# Tuning an antibody Fv against a multi-ubiquitin domain-containing protein

A lysine on one strand of the target, a multi-ubiquitin domain-containing protein, meets a cluster of acidic side chains from the antibody's light chain. Elsewhere in the site, a target loop presents a leucine and a glutamate to both antibody chains.

Target sequence: MPQPHEIKITVTSALAEHPYQHDYDPQVTATSVLSDSLTAFGFASDGTTRYYLFHDGHEIPPEATVGELAGHAKALHLKLRTETTNG

Starting Fv: VH: EVQLVQSGAEVKKPGASVKVSCKASGYTFTLDVFHWVRQAPGQGLEWIGYIRLSNGKTTYRRKFQGRVTMTADTSTSTVYMELSSLRSEDTAVYYCARNNVDTGSLAYWGQGTLVTVSS VL: DVQVTQSPSSLSASVGDRVTITCRSSQSLDDDDGDYELSWYLHKPGKAPQLLIYEASNRASGVPDRFSGSGSGTDFTLTISSLQPEDFATYYCQQNWRLRLTFGQGTKVEIK

In silico complex, binder last:
Amino acid sequence: MPQPHEIKITVTSALAEHPYQHDYDPQVTATSVLSDSLTAFGFASDGTTRYYLFHDGHEIPPEATVGELAGHAKALHLKLRTETTNG
Amino acid sequence: EVQLVQSGAEVKKPGASVKVSCKASGYTFTLDVFHWVRQAPGQGLEWIGYIRLSNGKTTYRRKFQGRVTMTADTSTSTVYMELSSLRSEDTAVYYCARNNVDTGSLAYWGQGTLVTVSS
Amino acid sequence: DVQVTQSPSSLSASVGDRVTITCRSSQSLDDDDGDYELSWYLHKPGKAPQLLIYEASNRASGVPDRFSGSGSGTDFTLTISSLQPEDFATYYCQQNWRLRLTFGQGTKVEIK
């Protein structure tokens, strides 16, 4: 079955030596991209760290899809950011 | 408050090794990365490498590859840097610095450890 | 590795002067979200370096507002809007691309 419109996602982190890159169907959610990025970077939750994706100066809603974020583009660059909580 | 406390000054002869410790107090995150940076007399700051505390992953500047070893003890939140085959040009103040997990910047520095290498 | 080069190597200035130090990177430090992997530090003999600016333009906690950072891509600037006596120090830019750090050569600021 042809999948003509996969979108290349690149995720970077200030705490990772290498970017994560993967081609996604437009229906995939930011939550899934985040989870994949954490696995690729080897970042684990410690119960006090919140991870989120950042694009164009804004935190990405977890339910947003790759297609919605990319619009007409075939590639999208995201930053993985962290936030700590006081427990 | 995060604080980094380093071991005391060392005087070594050429060819010896030195091991400097850096103990972190305060909250420690899974992502914490500790960098080692030195400054020789009359010189600028020079990055040596880093270690990730939680898993011991290291990356060294190519210049130091083969002479530097960094290790970590997660139970005491302490990292170590050992430099072998010392030369007079290794005389420097050695700093550990901890990244800010949100930005990756070096917001927290140890007090420095003077290592003097002299015949 | 990414290299950064500072200019000037040293300068002399009077209290109240505006001071500008430049840093040029061998490659773009743009992380695709408008943040830049560039920091500025102040260093005085006998003391640990002190973070002044992170991500090119953000002041670190407790840093006076006379310090500001700007720039993008490969060209970055630290500005001290009105030099104070305590600002005598050596200033370093530092890139953090992929966790491999490089410091500029340093700029020594001397108070006349």

The lysine is Lys79, and the loop carries Leu15 and Glu17. Antibody residues are always marked heavy or light, and unmarked residues belong to the target. Numbering runs sequentially along each chain and follows no antibody scheme.

All structures and binding changes here are computed, not measured. Each mutant is built on and compared with the template, the best design so far.

## 1. Light leucine 99 to histidine

With light leucine 99 changed to histidine, predicted binding is diminished. Light Leu99, in CDR-L3, lies against Leu15, Ala16 and Glu17. The mutant cannot be placed reliably, so we can only infer that a polar ring suits this patch less well than leucine. The template stays.

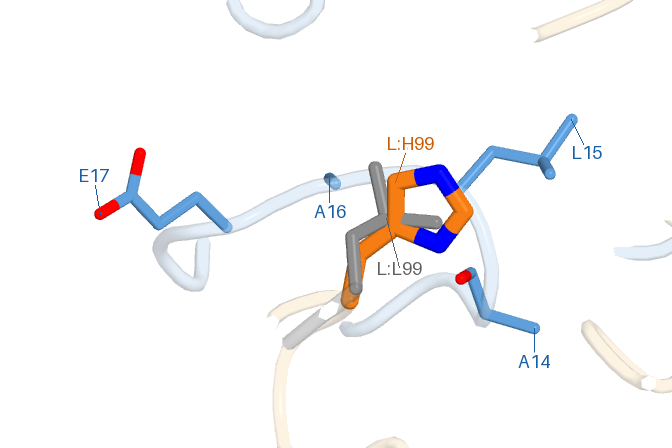
Light leucine 99 to histidine, with the old side chain gray, the new one orange and target residues Ala14 to Glu17 blue. Only one of the repeated predictions is pictured each time, with dashes for its possible hydrogen bonds; the description keeps to bonds found in a majority of the models.

## 2. Heavy positions 27, 52 and 102

Heavy tyrosine 27 to serine, arginine 52 to isoleucine and aspartate 102 to leucine together hurt predicted binding badly. In the template, these side chains hydrogen-bond to Thr48, the Leu15 backbone and Thr82, respectively. Isoleucine and leucine side chains cannot make such bonds, but the mutant's pose is uncertain and no single mutation can be blamed. None is kept.

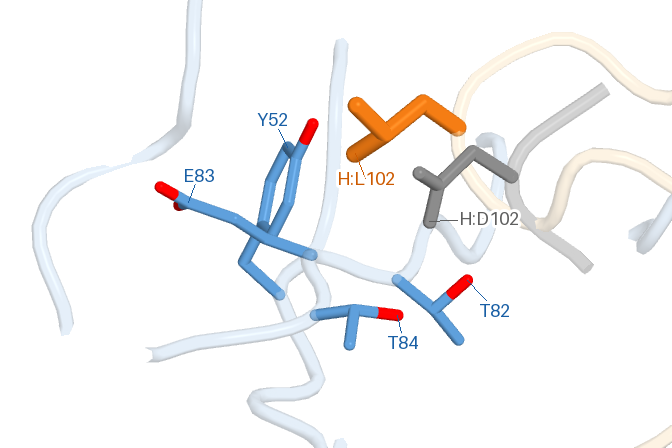
Heavy aspartate 102 to leucine, near target Tyr52, Thr82, Glu83 and Thr84.

## 3. Heavy valine 101 to alanine

Computed for heavy valine 101 to alanine: tighter binding. In CDR-H3, heavy Val101 bonds to Thr82 through its backbone, whereas the alanine rests against Leu15. Heavy Asp102 now reaches Arg81 and the Thr82 backbone, and light Glu55 pairs with Lys79, although light Asp35 loses its salt bridge to Arg81. The smaller side chain probably lets the loop settle better. This mutant becomes the template.

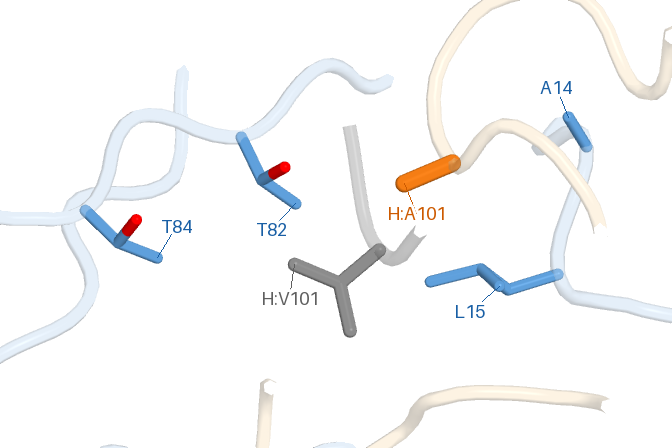
Heavy valine 101 to alanine, among target Ala14, Leu15, Thr82 and Thr84.

## 4. Heavy positions 29, 52 and 102

With heavy phenylalanine 29 to serine, arginine 52 to tyrosine and aspartate 102 to glutamate, predicted binding is greatly diminished. In the template, heavy Phe29 touches Leu15, Thr49 and Thr84, while heavy Arg52 and heavy Asp102 bond to the backbone at Leu15 and Thr82. Lost aromatic packing or altered bonding geometry could be responsible, but no dependable structure emerges to tell us. We keep the template.

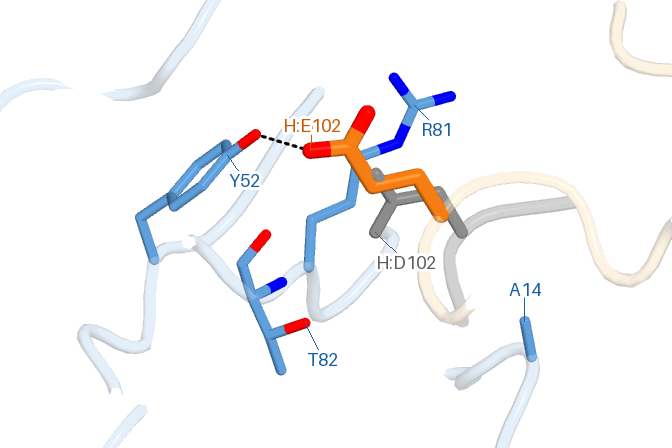
Heavy aspartate 102 to glutamate, near target Arg81 and Thr82.

## 5. Heavy positions 99 and 102, light position 37

Heavy asparagine 99 to serine, heavy aspartate 102 to glutamate and light glutamate 37 to aspartate hurt modelled binding severely. Heavy Ser99 loses the asparagine's bond to the Ala14 backbone. Heavy Glu102 trades the Thr82 backbone bond for a salt bridge to Arg81, which light Asp35 also gains. Lys79 loses its faint contact with light position 37 and its bridge to light Glu55.

New charge pairs apparently do not make up for these losses, and the mutant is set aside.

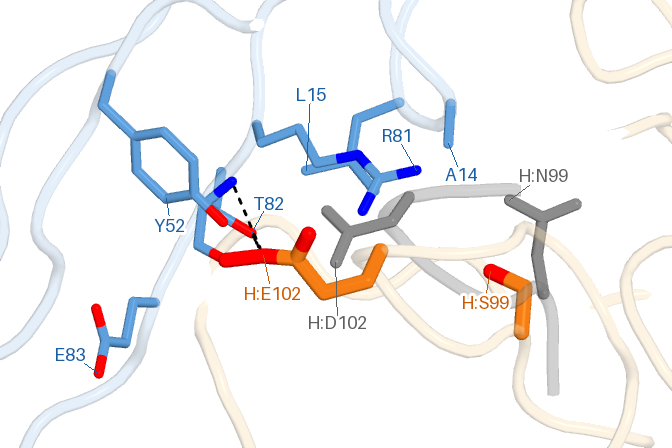
Heavy aspartate 102 to glutamate and asparagine 99 to serine, with target Ala14, Leu15, Arg81 and Thr82.

## 6. Heavy aspartate 102 to asparagine

For heavy aspartate 102 to asparagine, computed binding is tighter. Heavy Asn102 retains the Arg81 contact and the Thr82 backbone bond, and also bonds to the Thr82 side chain. An amide has much the same shape as the carboxylate but can donate as well as accept hydrogen bonds, which plausibly suits this strand. Meanwhile, heavy Phe29 exchanges Thr84 for Tyr51, and heavy Leu31 leaves Leu15. The mutation is carried forward.

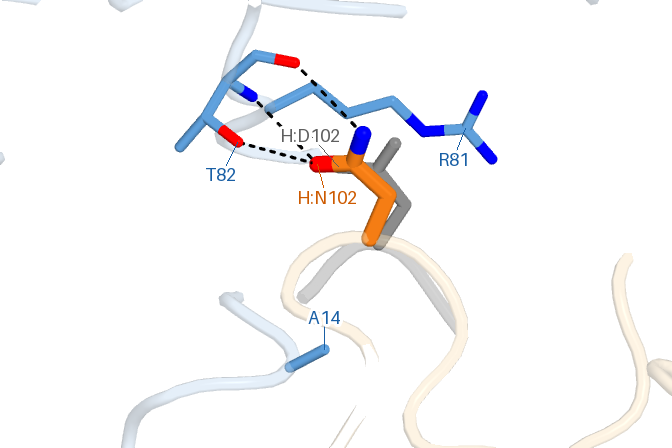
Heavy aspartate 102 to asparagine, beside target Ala14, Arg81 and Thr82.

## 7. Heavy positions 52, 59 and 102

This mutant carries heavy arginine 52 to valine, threonine 59 to lysine and asparagine 102 to glutamate; predicted binding falls steeply. The original side chains hydrogen-bond to the Leu15 backbone, Glu17 and Thr82, respectively. Disturbing both loop and strand contacts may be too much, though the new complex is too uncertain to interpret. The template stands.

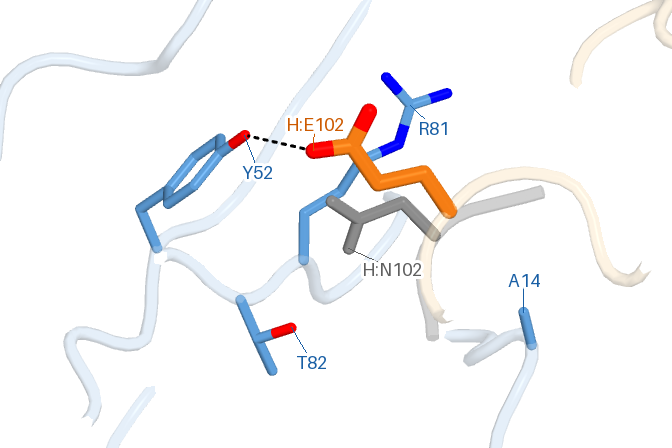
Heavy asparagine 102 to glutamate, near target Ala14, Tyr52, Arg81 and Thr82.

## 8. Heavy position 102, light positions 32 and 35

Heavy asparagine 102 to valine, with light aspartate 32 to glutamine and aspartate 35 to glutamate, hurts predicted binding greatly. Heavy Val102 still touches Arg81 but no longer bonds to Thr82. Light Gln32 stays on His77, and light Glu35 holds Lys79 but releases Arg81. Heavy-chain packing on Leu15, Tyr51 and Thr84 also thins. The missing Thr82 bonds are a plausible cause, though not an isolated one. Nothing is retained.

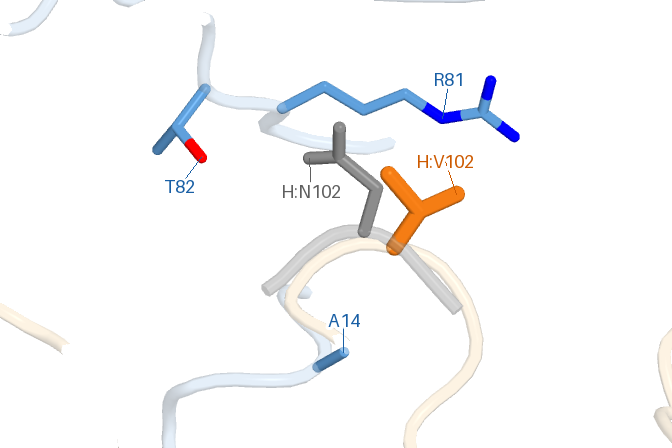
Heavy asparagine 102 to valine, beside target Ala14, Arg81 and Thr82.

## 9. Light leucine 99 to phenylalanine

Computed for light leucine 99 to phenylalanine: much weaker binding. The ring touches Leu15, Ala16 and Glu17, just as leucine does. Heavy Leu31 regains Leu15, but heavy Phe29 loses Thr49, Tyr51 and Thr82, suggesting that the extra bulk shifts how the Fv sits. Hydrophobicity alone seems insufficient here, and leucine stays.

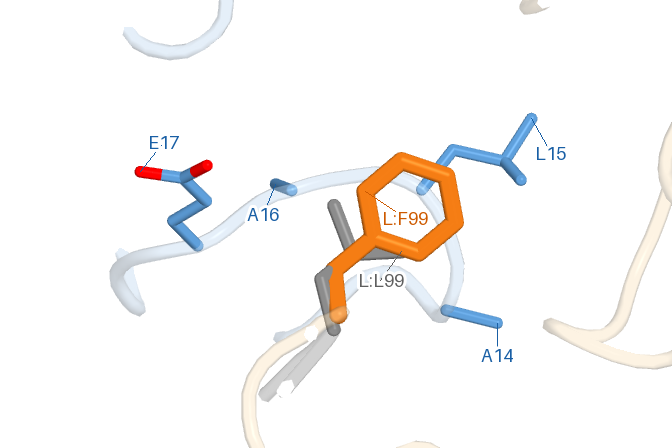
Light leucine 99 to phenylalanine, against target Ala14 to Glu17.

## 10. Heavy positions 50 and 101, light position 32

With heavy tyrosine 50 to arginine, heavy alanine 101 to tryptophan and light aspartate 32 to glutamate, modelled binding is diminished. Heavy Arg50 replaces the tyrosine's packing and hydrogen bond at Glu17 with a salt bridge, while heavy Lys57 loses its own bridge there. Light Glu32 remains on His77.

Heavy Trp101 spreads from Leu15 to Thr82, Glu83 and Thr84, but heavy Tyr27 leaves Thr84 and heavy Val33 leaves Leu15. The large ring may gain its contacts at its neighbours' expense. The template is unchanged.

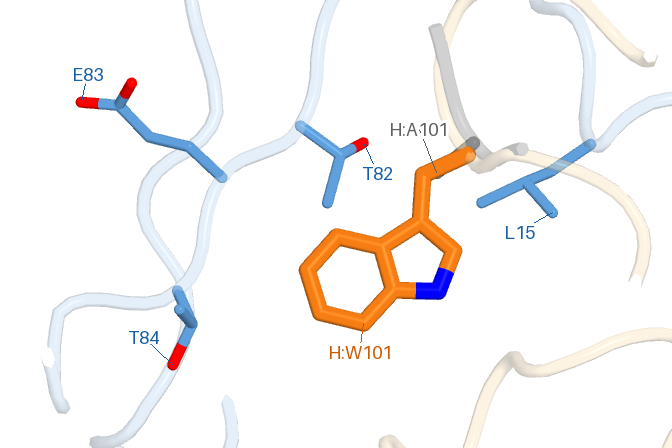
Heavy alanine 101 to tryptophan, with target Leu15 and Thr82 to Thr84.

## 11. Light aspartate 33 to histidine

Light aspartate 33 to histidine neither clearly helps nor hurts predicted binding. In CDR-L1, the aspartate bonds to His55 and the Asp56 backbone. The histidine instead lies along His77, Leu78 and Lys79, bonding to the backbone of His77 and Leu78. Heavy Leu31 gains Leu15, while heavy Phe29 loses Tyr51 and Thr82. The exchange looks roughly even and is not adopted.

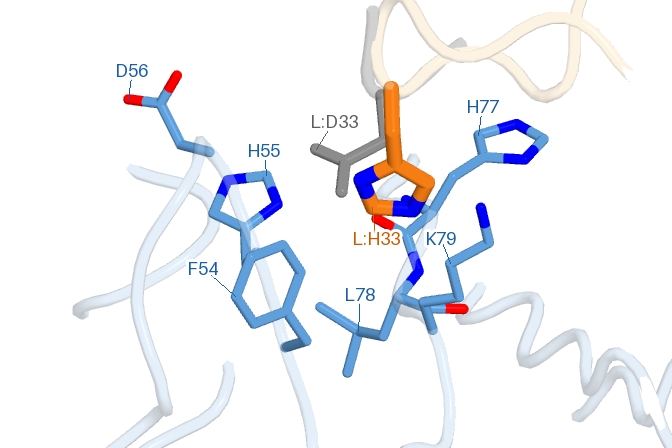
Light aspartate 33 to histidine, with target Phe54 to Asp56 and His77 to Lys79.

## 12. Heavy lysine 57 to valine

For heavy lysine 57 to valine, computed binding is essentially unaltered. The CDR-H2 salt bridge to Glu17 disappears, and valine finds no lasting partner. The bridge seems dispensable, perhaps because heavy Tyr50 and heavy Thr59 already hydrogen-bond to that glutamate. The template keeps its lysine.

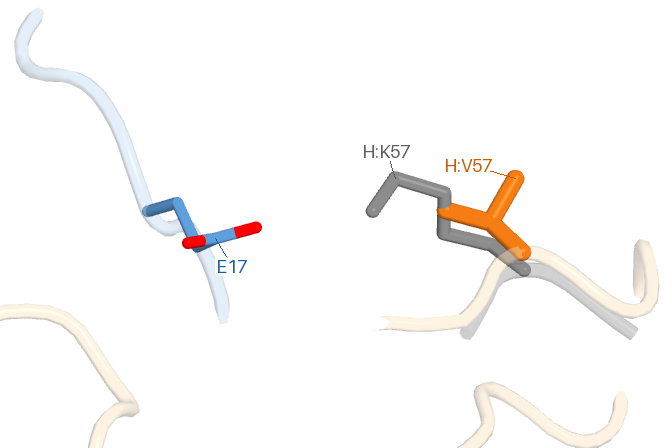
Heavy lysine 57 to valine, near target Glu17.

## 13. Heavy position 31, light positions 32 and 33

With heavy leucine 31 to aspartate, light aspartate 32 to leucine and light aspartate 33 to histidine, predicted binding is enhanced. In CDR-H1, heavy Leu31 simply rests on Phe43 and Tyr51. The aspartate keeps Phe43, touches Ala44, and hydrogen-bonds to Tyr51 and the Ala44 backbone, using polar groups that leucine cannot engage.

Light Leu32 stays against His77. Light position 33 leaves His55 and Asp56 to lie along His77 to Lys79, bonding to Thr12 and the Leu78 backbone. Since that histidine alone changes little, the gain probably needs at least one of the other mutations. All three enter the template.

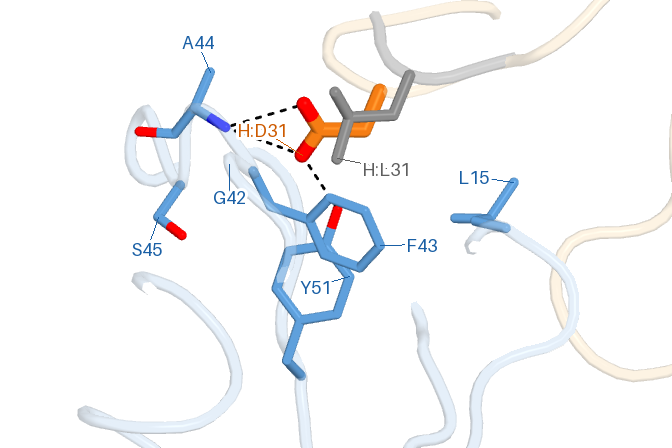
Heavy leucine 31 to aspartate, with target Leu15, Phe43, Ala44 and Tyr51.

## 14. Heavy positions 27 and 59, light position 31

Heavy tyrosine 27 to phenylalanine, heavy threonine 59 to histidine and light aspartate 31 to asparagine have little net effect on modelled binding. Heavy Phe27 preserves the ring contact with Thr84. Heavy His59 only grazes Glu17, losing the hydrogen bond, and light Asn31 gives up the Lys79 salt bridge. Other partners of these charged target residues may cushion the losses. The template stays.

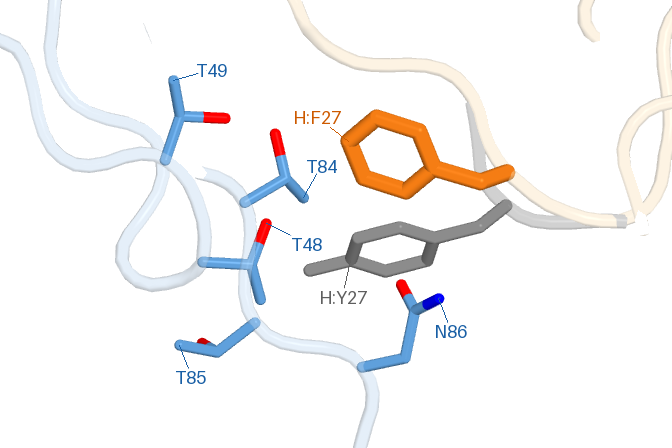
Heavy tyrosine 27 to phenylalanine, near target Thr48, Thr49 and Thr84 to Asn86.

## 15. Heavy threonine 28 to isoleucine

Computed for heavy threonine 28 to isoleucine: about the same binding. Neither side chain consistently reaches the target, which probably explains the indifference. Heavy Tyr27 picks up Asn86 without evident benefit, and the mutation is not kept.

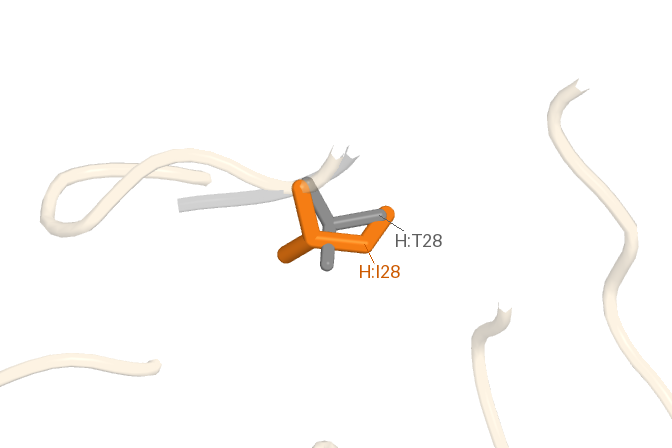
Heavy threonine 28 to isoleucine, with no target residue close enough to draw.

## 16. Heavy threonine 30 to isoleucine

With heavy threonine 30 changed to isoleucine, predicted binding is roughly preserved. The threonine touches and hydrogen-bonds to Asp46, whereas isoleucine leans on both Asp46 and Ala44 without that bond. Broader packing may offset the lost hydroxyl. The template retains threonine.

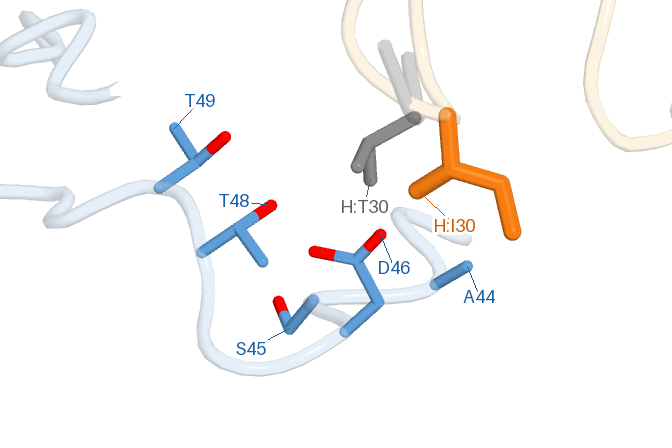
Heavy threonine 30 to isoleucine, beside target Ala44, Ser45 and Asp46.

## 17. Light leucine 99 to tyrosine

Light leucine 99 to tyrosine hurts predicted binding severely. Leucine sits on Leu15, Ala16 and Glu17, but the mutant yields no trustworthy arrangement. Together with histidine and phenylalanine, this suggests that flat, rigid rings fit here poorly, whatever their polarity. Leucine remains.

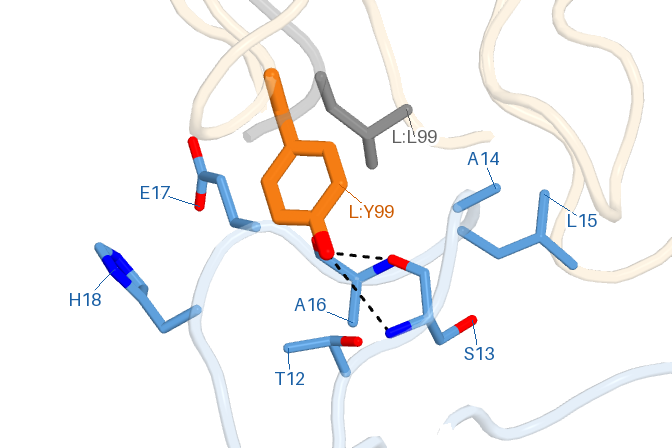
Light leucine 99 to tyrosine, along target Thr12 to His18.

## 18. Heavy alanine 101 to valine

For heavy alanine 101 to valine, computed binding is weaker. Both side chains touch Leu15 and Thr82. With valine, however, heavy Arg52 moves from the Leu15 backbone to that of Phe41 and Gly42, and heavy Asp31 loses its packing against Ala44. This reversal agrees with mutant 3 and suggests that extra bulk here disturbs the surrounding fit. Alanine stays.

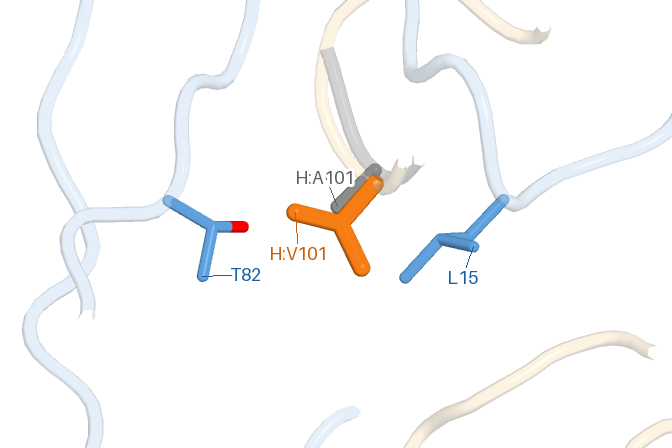
Heavy alanine 101 to valine, with target Leu15 and Thr82.

## What this target wants

The best design is mutant 13, which has a confidently modelled interface and is predicted to bind far better than the start. It carries heavy Asp31, Ala101 and Asn102, with light Leu32 and His33.

Final Fv: VH: EVQLVQSGAEVKKPGASVKVSCKASGYTFTDDVFHWVRQAPGQGLEWIGYIRLSNGKTTYRRKFQGRVTMTADTSTSTVYMELSSLRSEDTAVYYCARNNANTGSLAYWGQGTLVTVSS VL: DVQVTQSPSSLSASVGDRVTITCRSSQSLDDLHGDYELSWYLHKPGKAPQLLIYEASNRASGVPDRFSGSGSGTDFTLTISSLQPEDFATYYCQQNWRLRLTFGQGTKVEIK

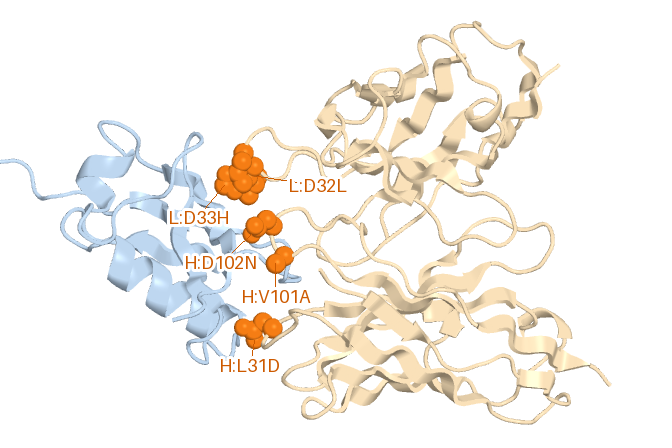
The final complex, with the target pale blue, the antibody pale orange and side chains that differ from the start as orange spheres.

The clearest predicted preferences lie around the Leu15 loop and the Thr82 strand. They are leucine at light 99, a small alanine at heavy 101, and asparagine at heavy 102, whose short, neutral amide bonds to the target backbone. Heavy Arg52 and heavy Asn99 also bond to backbone and appear worth keeping, although they are only changed in combinations.

The predictions favor, as a group, an aspartate at heavy 31 facing Ala44 and Tyr51, and leucine and histidine at light 32 and 33 along His77 to Lys79. Glu17 and Lys79 keep polar and oppositely charged partners, but not every salt bridge to them seems necessary.

The predictions argue against aromatic rings at light 99 and added bulk at heavy 101. They also caution against glutamate or hydrophobic residues at heavy 102, since every combination containing one fares far worse. On this surface, they tend to favor close fit and backbone hydrogen bonds over larger side chains or extra charge pairs.